# Antibody design against a Spirochaetota PIN domain protein

The antibody Fv reviewed here covers a mixed surface of helices, strands and loops on a PIN domain protein from Spirochaetota, where nonpolar and aromatic side chains lie among charged and polar ones.

Target sequence: MSFEIESKLLIQEQIKKGYFNLVWSFILDFENEENPYEDIKESVKNWKKISKEFVQPEDVIRIKANELRKKYGFGAKDSLHISCALYSQCDYLLTTDKKMIKKGLSLNHIKILNPIQFVAQMEEENDQ

Starting Fv: VH: QVQLQQPGAELVRPGASVKLSCKASGYTFTSYRMNWFKQRPDQGLEWIGRINPSTRVVHYNQKFKDKAILTVDRSSSTAYMQLSSLTSEDSAVYYCTRTDSPGSGPGALHYWGQGTSVTVSS VL: DVVMTQTPLSLPVSLGDQASISCRSSQTLSPISFPPISHWYLQKPGQSPKLLIYKDSKRASGVPDRFSGSGSGTDFTLKISRVEAEDLGVYFCSQTRNYPFTFGGGTKLEIK

The predicted pose of the binder on its target:
């Protein structure tokens, strides 16, 4: 837990410095609006504020999400997240969902990692 | 004010390698992905690949995965493409290009370098 | 790979004519592919390509309104309502929604 919190804060600072671009999406907004805890809801909104791209609802995203759900067995919400990330051609999709990470190993063109894995990988590849 | 500067020409021998440069200015280098294209007169434009300077993730056109290596030097805001095992088929103009918006997403190629003409001759 | 097929390969015109260039994409078979979105470029001799139309129908900054793009699905069209001498050159369509990014073979717009 504390390593995840520290990893998220480090990622957040790198986004603020312009080292990473954050893509936000409509499904992230819908999920946050369902959160009953106001302090967590506001913390999530701070992530949206530092994003540089927002994915709007589109029919092509929903259609592709249904195909991902049928072909790979992702859950309905996970399929929407992946479809948004593929639509925007993200390099990474960050999640703490272990099933999503494992199923995502079969996808090309995107890596699904948790924040700790992401920070570790970026530190290994940092050449500066 | 956005500029992508490429050397105008490279003359190389068959079997050798060449490393092409693309120096970026007028924007935050790590915020935009860099694309590379090959153009031969009767072959049109071929996408070689794309590199994200912040993550160093590369997406290659499968046709070029054994021909090209894309890298960046963040400190000098320069993208590189190394072409290996050169043959006459590699004689072409090579462009670096940048998308029109920061980050990811399906975008058009708003900014093009002037191109480097690579000539492979014995 | 999404193949972008342009027609015609050569389009001779008189100044002031309307010109129309077509681009057709192949269907994608990959489960992670999206329907293509088209872009249009003009390349004049000795120059890099210059973006004219992006996302099917949007004009890039500084592009005259005599250029228009349309289409959906697999069929895309670039139209020039009144051809001027500065419009001569080779036109390319492209798609960037799917890897690898692909271009049409080009259409040379030239004087009769």
């Amino acid at each position: 837990m504390s390593f995840e919190i520290e990893s998220k804060l480090l990622i957040q600072e790198q986004i603020k410095k312009g080292y990473f671009n954050l893509v936000w999406s409509f499904i992230l907004d819908f999920e946050n609006e369902e959160n009953p805890y106001e302090d967590i809801k506001e913390s999530v909104k701070n992530w949206k504020k530092i994003s540089k791209e927002f994915v709007q609802p589109e029919d092509v995203i929903r259609i592709k999400a249904n195909e991902l759900r049928k072909k790979y067995g992702f859950g309905a919400k996970d399929s929407l997240h992946i479809s948004c990330a593929l639509y925007s051609q993200c390099d990474y999709l960050l999640t703490t969902d272990k099933k999503m990470i494992k199923k995502g190993l079969s996808l090309n063109h995107i890596k699904i990692l948790n924040p700790i894995q992401f920070v570790a990988q970026m530190e290994e590849e940092n050449d500066q | 004010q956005v500029q992508l500067q490429q050397p105008g020409a490279e003359l190389v021998r068959p079997g050798a390698s060449v490393k092409l440069s693309c120096k970026a200015s007028g924007y935050t280098f790590t915020s935009y992905r860099m694309n590379w294209f090959k153009q031969r007169p009767d072959q049109g434009l071929e996408w070689i690949g794309r590199i994200n300077p912040s993550t160093r993730v590369v997406h290659y056109n499968q046709k070029f995965k054994d021909k090209a290596i894309l890298t960046v030097d963040r400190s000098s805001s320069t993208a590189y493409m190394q072409l290996s095992s050169l043959t006459s088929e590699d004689s072409a103009v090579y462009y670096c290009t940048r998308t029109d918006s920061p980050g990811s997403g399906p975008g058009a190629l708003h900014y093009w370098g002037q191109g480097t003409s690579v000539t492979v001759s014995s | 790979d999404v193949v972008m097929t342009q027609t015609p390969l050569s389009l001779p015109v008189s100044l002031g004519d309307q010109a129309s260039i077509s681009c057709r994409s192949s269907q994608t078979l990959s489960p992670i592919s999206f329907p293509p979105i088209s872009h249009w470029y003009l390349q004049k001799p000795g120059q890099s390509p210059k973006l004219l139309i992006y996302k099917d129908s949007k004009r890039a900054s500084g592009v005259p309104d005599r250029f228009s793009g349309s289409g959906s699905g697999t069929d895309f069209t670039l139209k020039i309502s009144r051809v001027e001498a500065e419009d001569l050159g080779v036109y390319f369509c492209s798609q960037t929604r799917n890897y690898p990014f692909t271009f049409g073979g080009g259409t040379k717009l030239e004087i009769k």

All structures and effects on binding described here are computed by a prediction model, not measured in a laboratory. Antibody residues are marked HC (heavy chain) or LC (light chain) and numbered sequentially along each chain; unmarked residues belong to the target. Each design is built on and compared with the incumbent, the best design so far.

## 1. LC F34L + LC N98R

Computed binding goes down sharply with LC F34L + LC N98R. In the starting Fv, LC F34 of CDR-L1 rests against V60, K64, L86 and Y87, while LC N98 of CDR-L3 only grazes Q89. Leucine may fill the helical patch less well than a ring, but the variant has no reliable pose and either edit could be responsible.

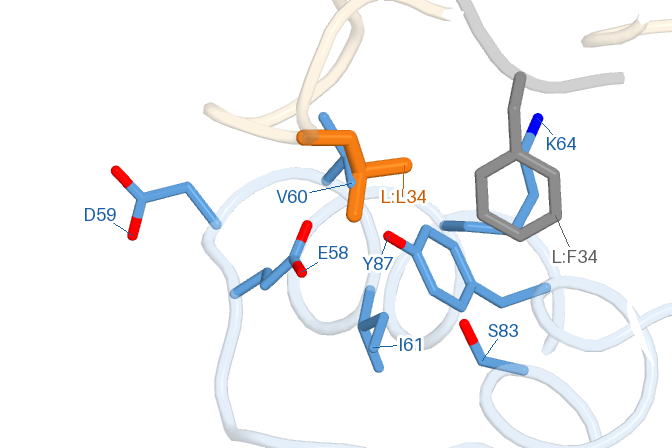
LC F34L is overlaid on the earlier pose near V60, K64 and Y87, with the old side chain gray, the new one orange and target residues blue. Each close-up shows one of several predicted models, with close polar atoms joined by dashes; the text goes by what most predictions agree on, which may be fewer bonds.

## 2. HC G103D + LC I32P

The calculation disfavors HC G103D + LC I32P. Beforehand, HC G103 in CDR-H3 brushes N21, and LC I32 in CDR-L1 leans on L86 and H109. The new arrangement is uncertain, though both edits restrict backbone freedom and could reshape their loops.

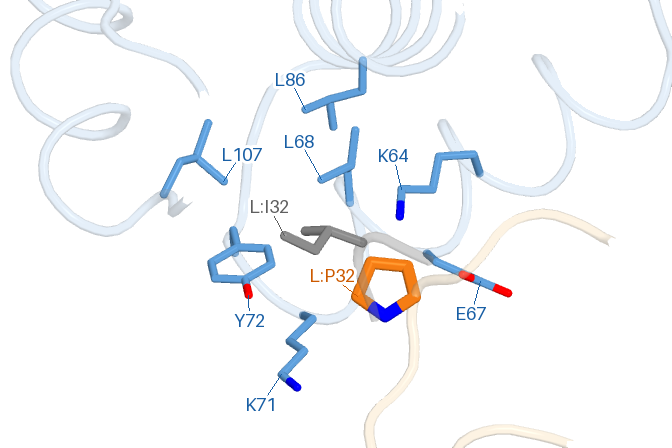
LC I32P is shown with K64, E67, K71 and L86.

## 3. LC Y99N

Predicted affinity is lower with LC Y99N. The CDR-L3 tyrosine lies against H109, and a small amide probably cannot replace that ring contact, although the variant cannot be placed with confidence.

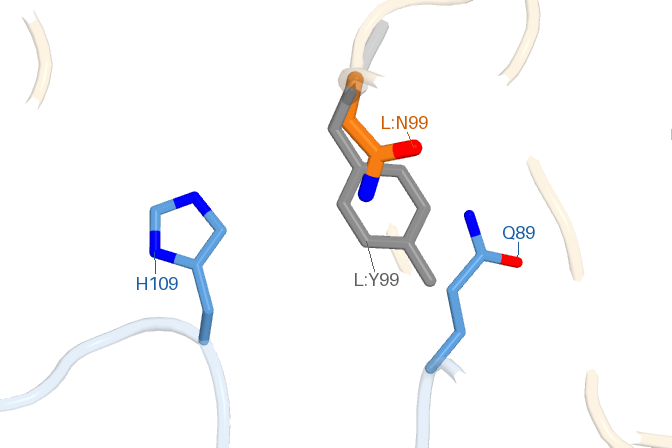
LC Y99N appears beside Q89 and H109.

## 4. HC P102V + LC S30A + LC S33P

Together, HC P102V + LC S30A + LC S33P are expected to reduce affinity. HC P102 and LC S30 make only glancing contact, whereas the LC S33 backbone hydrogen-bonds to K64. Proline could disturb that CDR-L1 geometry, but no trustworthy pose shows which edit matters.

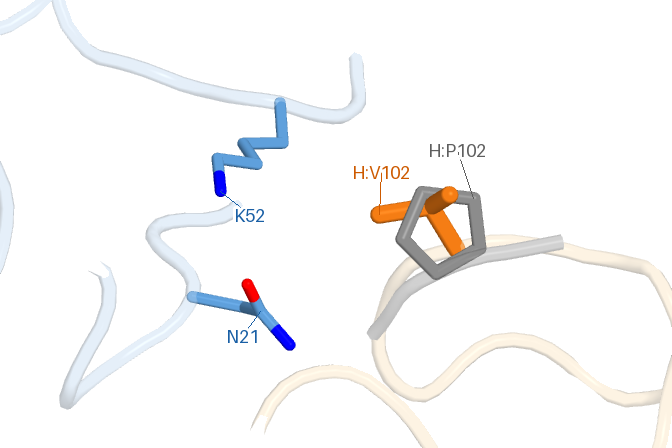
HC P102V is drawn with N21 and K52.

## 5. HC S31G + HC S54E + LC S30L

HC S31G + HC S54E + LC S30L is strongly disfavored by the calculation. In the incumbent, the HC S31 backbone bonds to N21, HC S54 bonds to the Y19 backbone while touching F20, and LC S30 skims K64. The new contacts are unresolved; glycine may loosen CDR-H1, or glutamate may crowd a serine-sized space in CDR-H2.

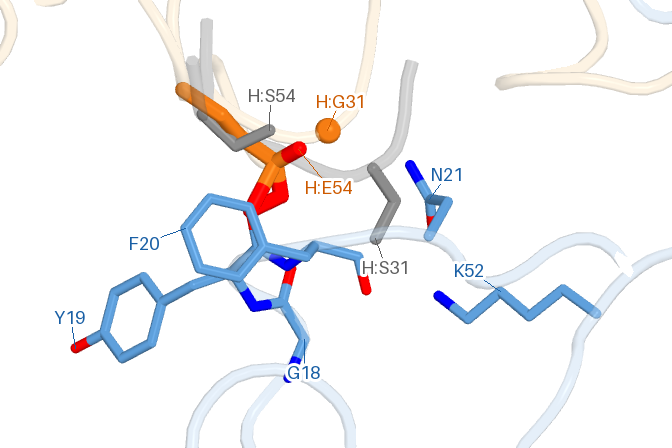
HC S54E + HC S31G are shown near G18, Y19, F20 and N21.

## 6. HC S104R

With HC S104R, computed binding goes down, and the starting Fv remains the incumbent. This CDR-H3 serine nestles against S88 and Q89, hydrogen-bonding to the S88 backbone. Arginine is plausibly too long to do the same, though its placement is uncertain.

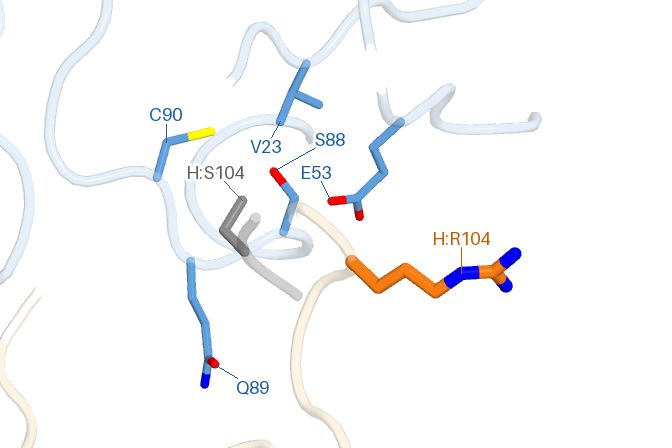
HC S104R is overlaid on the earlier pose near E53, S88 and Q89.

## 7. HC T55P + HC P102N

Predicted affinity is higher with HC T55P + HC P102N, which becomes the incumbent. In CDR-H2, HC P55 gives up threonine's hydrogen bond to D91, keeps F20 and Y92, and adds M122, a nonpolar setting that seems to suit its ring. HC N102 settles against K52, where proline only skimmed N21 and E53. Elsewhere, HC T30 gains contact with Y19 and LC Y99 with Q89. Neither edit can be credited alone.

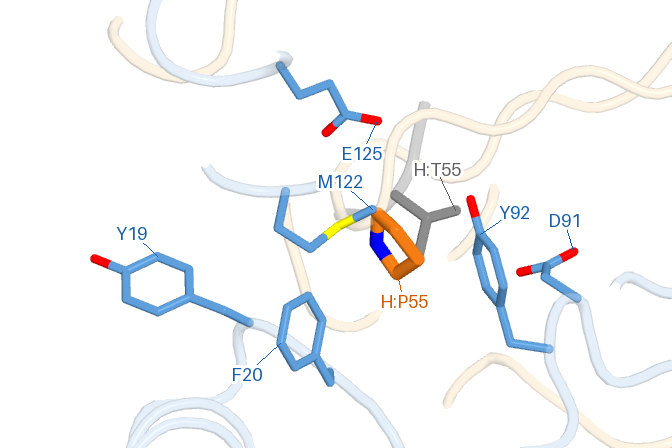
HC T55P is shown among F20, D91, Y92 and M122.

## 8. HC S31L + HC G103A + LC F101Y

Computed binding goes up with HC S31L + HC G103A + LC F101Y, and all three are carried forward. HC L31 loses serine's hydrogen bond to G18 but keeps the backbone bond to N21 and spreads across G18, N21 and K52. LC Y101 turns a faint contact with Q89 into a close, hydrogen-bonded one, presumably through its hydroxyl. HC A103 just reaches E53, where glycine had no steady partner. The benefit may be shared.

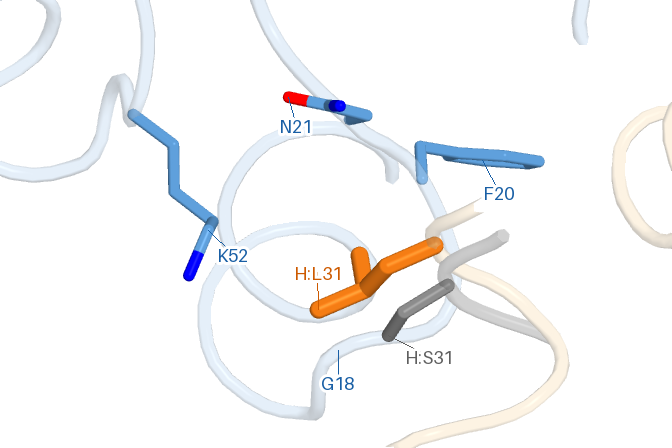
HC S31L appears with G18, N21 and K52.

## 9. HC S101G + LC F34E

HC S101G + LC F34E is expected to reduce affinity greatly. LC E34 retains K64 but loses V60, L86 and Y87, while HC position 101 stays marginal beside E53. The likely cost is a charge on a largely nonpolar patch, which the nearby lysine apparently does not offset.

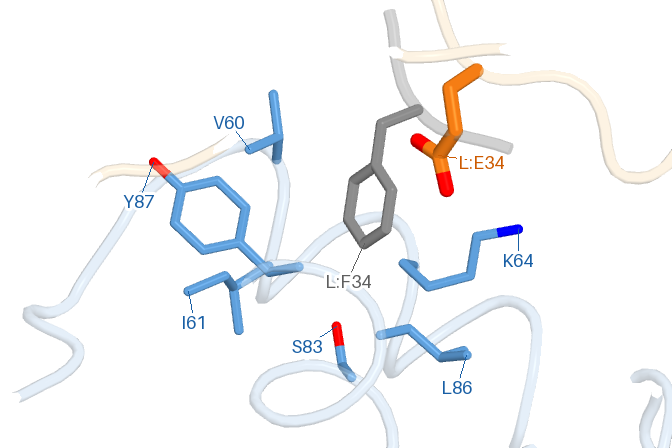
LC F34E is drawn with V60, K64, L86 and Y87.

## 10. HC S104R + HC P106L + LC N98F

Predicted affinity is far lower with HC S104R + HC P106L + LC N98F. HC position 104, now peripheral, only brushes E53 as arginine and forms no salt bridge. HC L106 trades Q89 for Y87, and LC F98 loses its light touch on Q89. Contacts also vanish between HC L31 and K52, HC H59 and H109, and LC I32 and L86, suggesting that the added bulk unsettles the wider interface.

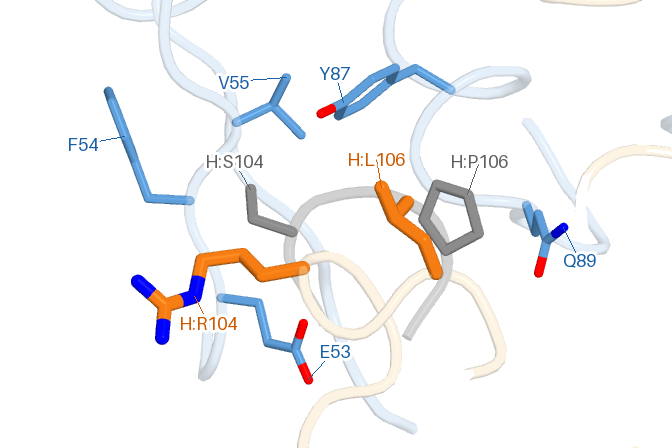
HC S104R + HC P106L are shown near E53, Y87 and Q89.

## 11. HC P55R

Computed binding goes down steeply with HC P55R. Arginine leaves F20 but keeps Y92 and M122, reaches F118, hydrogen-bonds to Q121 and forms a salt bridge with E125. However, the pose shifts, breaking the bonds from HC T30 to G18 and HC L31 to N21. Attractive local contacts seem to come at the expense of CDR-H1 anchoring.

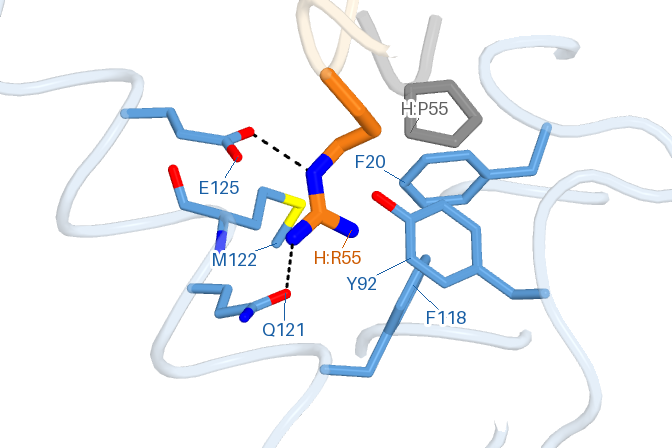
HC P55R is shown with F20, Y92, Q121 and E125.

## 12. HC R33Y + HC G105Y + LC Y99F

Predicted affinity is essentially unchanged by HC R33Y + HC G105Y + LC Y99F, so the incumbent stays. In CDR-H1, HC Y33 still bonds to the Q89 backbone and replaces the D91 salt bridge with a hydrogen bond and close contact. HC Y105 loses glycine's faint contacts with Y87 and S88, while LC F99 keeps Q89 and H109. Preserved partners may explain the tie, although opposing effects could also cancel.

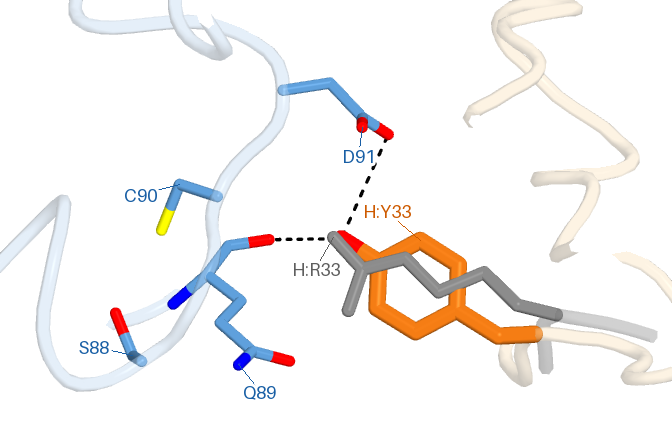
HC R33Y appears beside Q89 and D91.

## 13. HC L31V

HC L31V is disfavored by the calculation. Valine retains only G18, losing K52 and N21, including the backbone hydrogen bond. Leucine's reach therefore seems to matter beyond its nonpolar character.

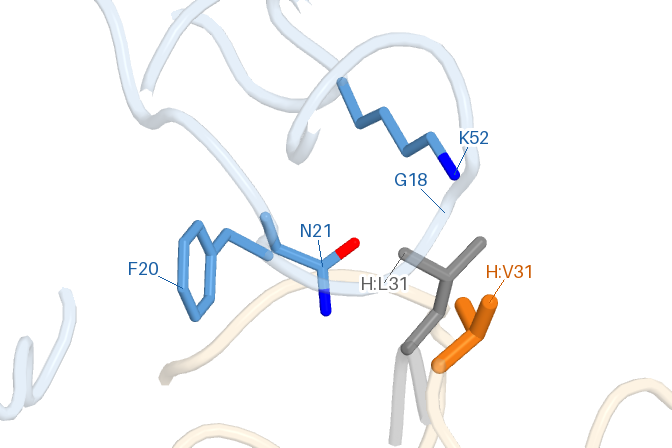
HC L31V is drawn with G18, N21 and K52.

## 14. HC S54M + LC L29A + LC F34M

A large drop in computed binding follows HC S54M + LC L29A + LC F34M. HC M54 touches Y19 and F20 but forfeits serine's bond to the Y19 backbone. LC M34 keeps phenylalanine's partners, and LC A29 grazes Y72 where leucine had no stable contact. HC L31 also loses K52. The contacts explain the drop only partly; the missing hydrogen bond, the missing ring or weaker internal support for CDR-L1 could each contribute.

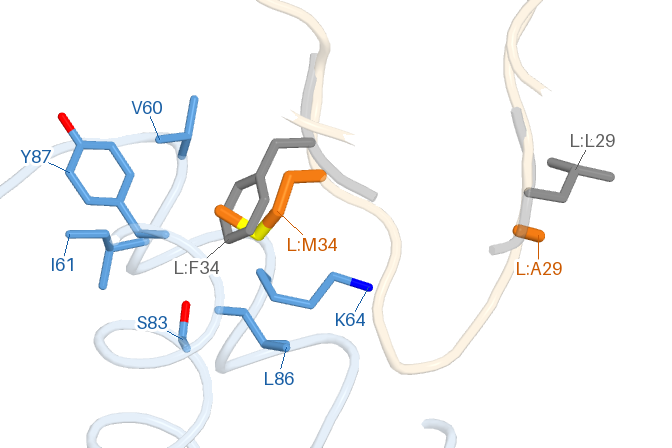
LC F34M + LC L29A are shown with V60, K64, L86 and Y87.

## 15. LC R97L

LC R97L is expected to enhance affinity and is kept. The CDR-L3 arginine hovers loosely near E58, V60, Y87 and Q89, whereas leucine sits against Y87, probably a better match for the aromatic surface. HC A103 gains V55 and HC P106 gains Y87. LC I32 releases L86 and H109 and takes over the backbone bond to K64 from LC P31, so some of the effect may be indirect.

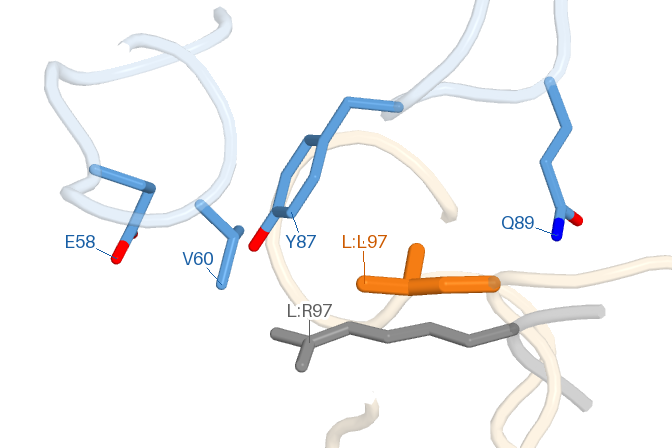
LC R97L appears with E58, V60, Y87 and Q89.

## The resulting Fv

The best design overall carries HC S31L + HC T55P + HC P102N + HC G103A + LC R97L + LC F101Y. Its predicted affinity is far higher than that of the starting Fv, and its interface is modelled with confidence.

Final Fv: VH: QVQLQQPGAELVRPGASVKLSCKASGYTFTLYRMNWFKQRPDQGLEWIGRINPSPRVVHYNQKFKDKAILTVDRSSSTAYMQLSSLTSEDSAVYYCTRTDSNASGPGALHYWGQGTSVTVSS VL: DVVMTQTPLSLPVSLGDQASISCRSSQTLSPISFPPISHWYLQKPGQSPKLLIYKDSKRASGVPDRFSGSGSGTDFTLKISRVEAEDLGVYFCSQTLNYPYTFGGGTKLEIK

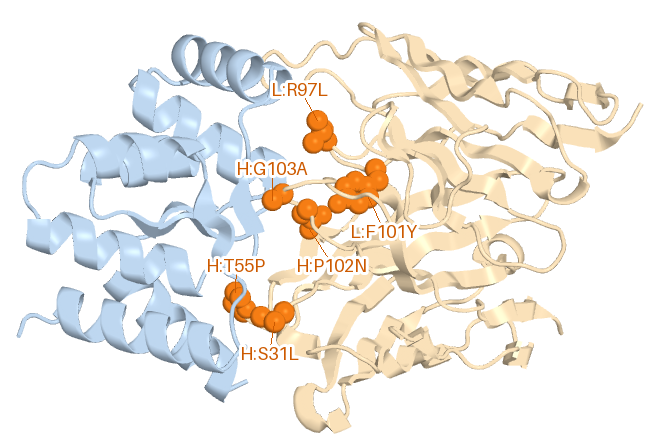
The whole final complex shows the target in pale blue, the antibody in pale orange and the side chains that differ from the start as orange spheres.

## What this target wants

The predictions favor well-fitted nonpolar side chains: leucine at HC 31 across G18, N21 and K52, proline at HC 55 against F20, Y92 and M122, and leucine at LC 97 on Y87. They also favor a ring at LC 99 beside H109 and retaining LC F34 on the helical patch, although every replacement of the latter comes with other edits.

Modelled polar recognition centers on Q89 and D91, held by HC R33, HC R50, HC N52, HC H59, LC T96 and LC Y101. Hydrogen bonding at HC 33 may matter more than charge. Small hydroxyl side chains at HC 30 and HC 54 reach the backbone of G18 and Y19, while the backbones of HC N102 and HC A103 engage E53, and that of CDR-L1 engages K64 and E67.

The calculation disfavors arginine at HC 55 or HC 104, valine at HC 31 and asparagine at LC 99. Combinations that put a charge at LC 34, proline at LC 32 or LC 33, or a long side chain at HC 54 also fare poorly. Predicted affinity appears to benefit most when a new contact fits the existing pose and leaves the CDR-H1 backbone bond to N21 intact.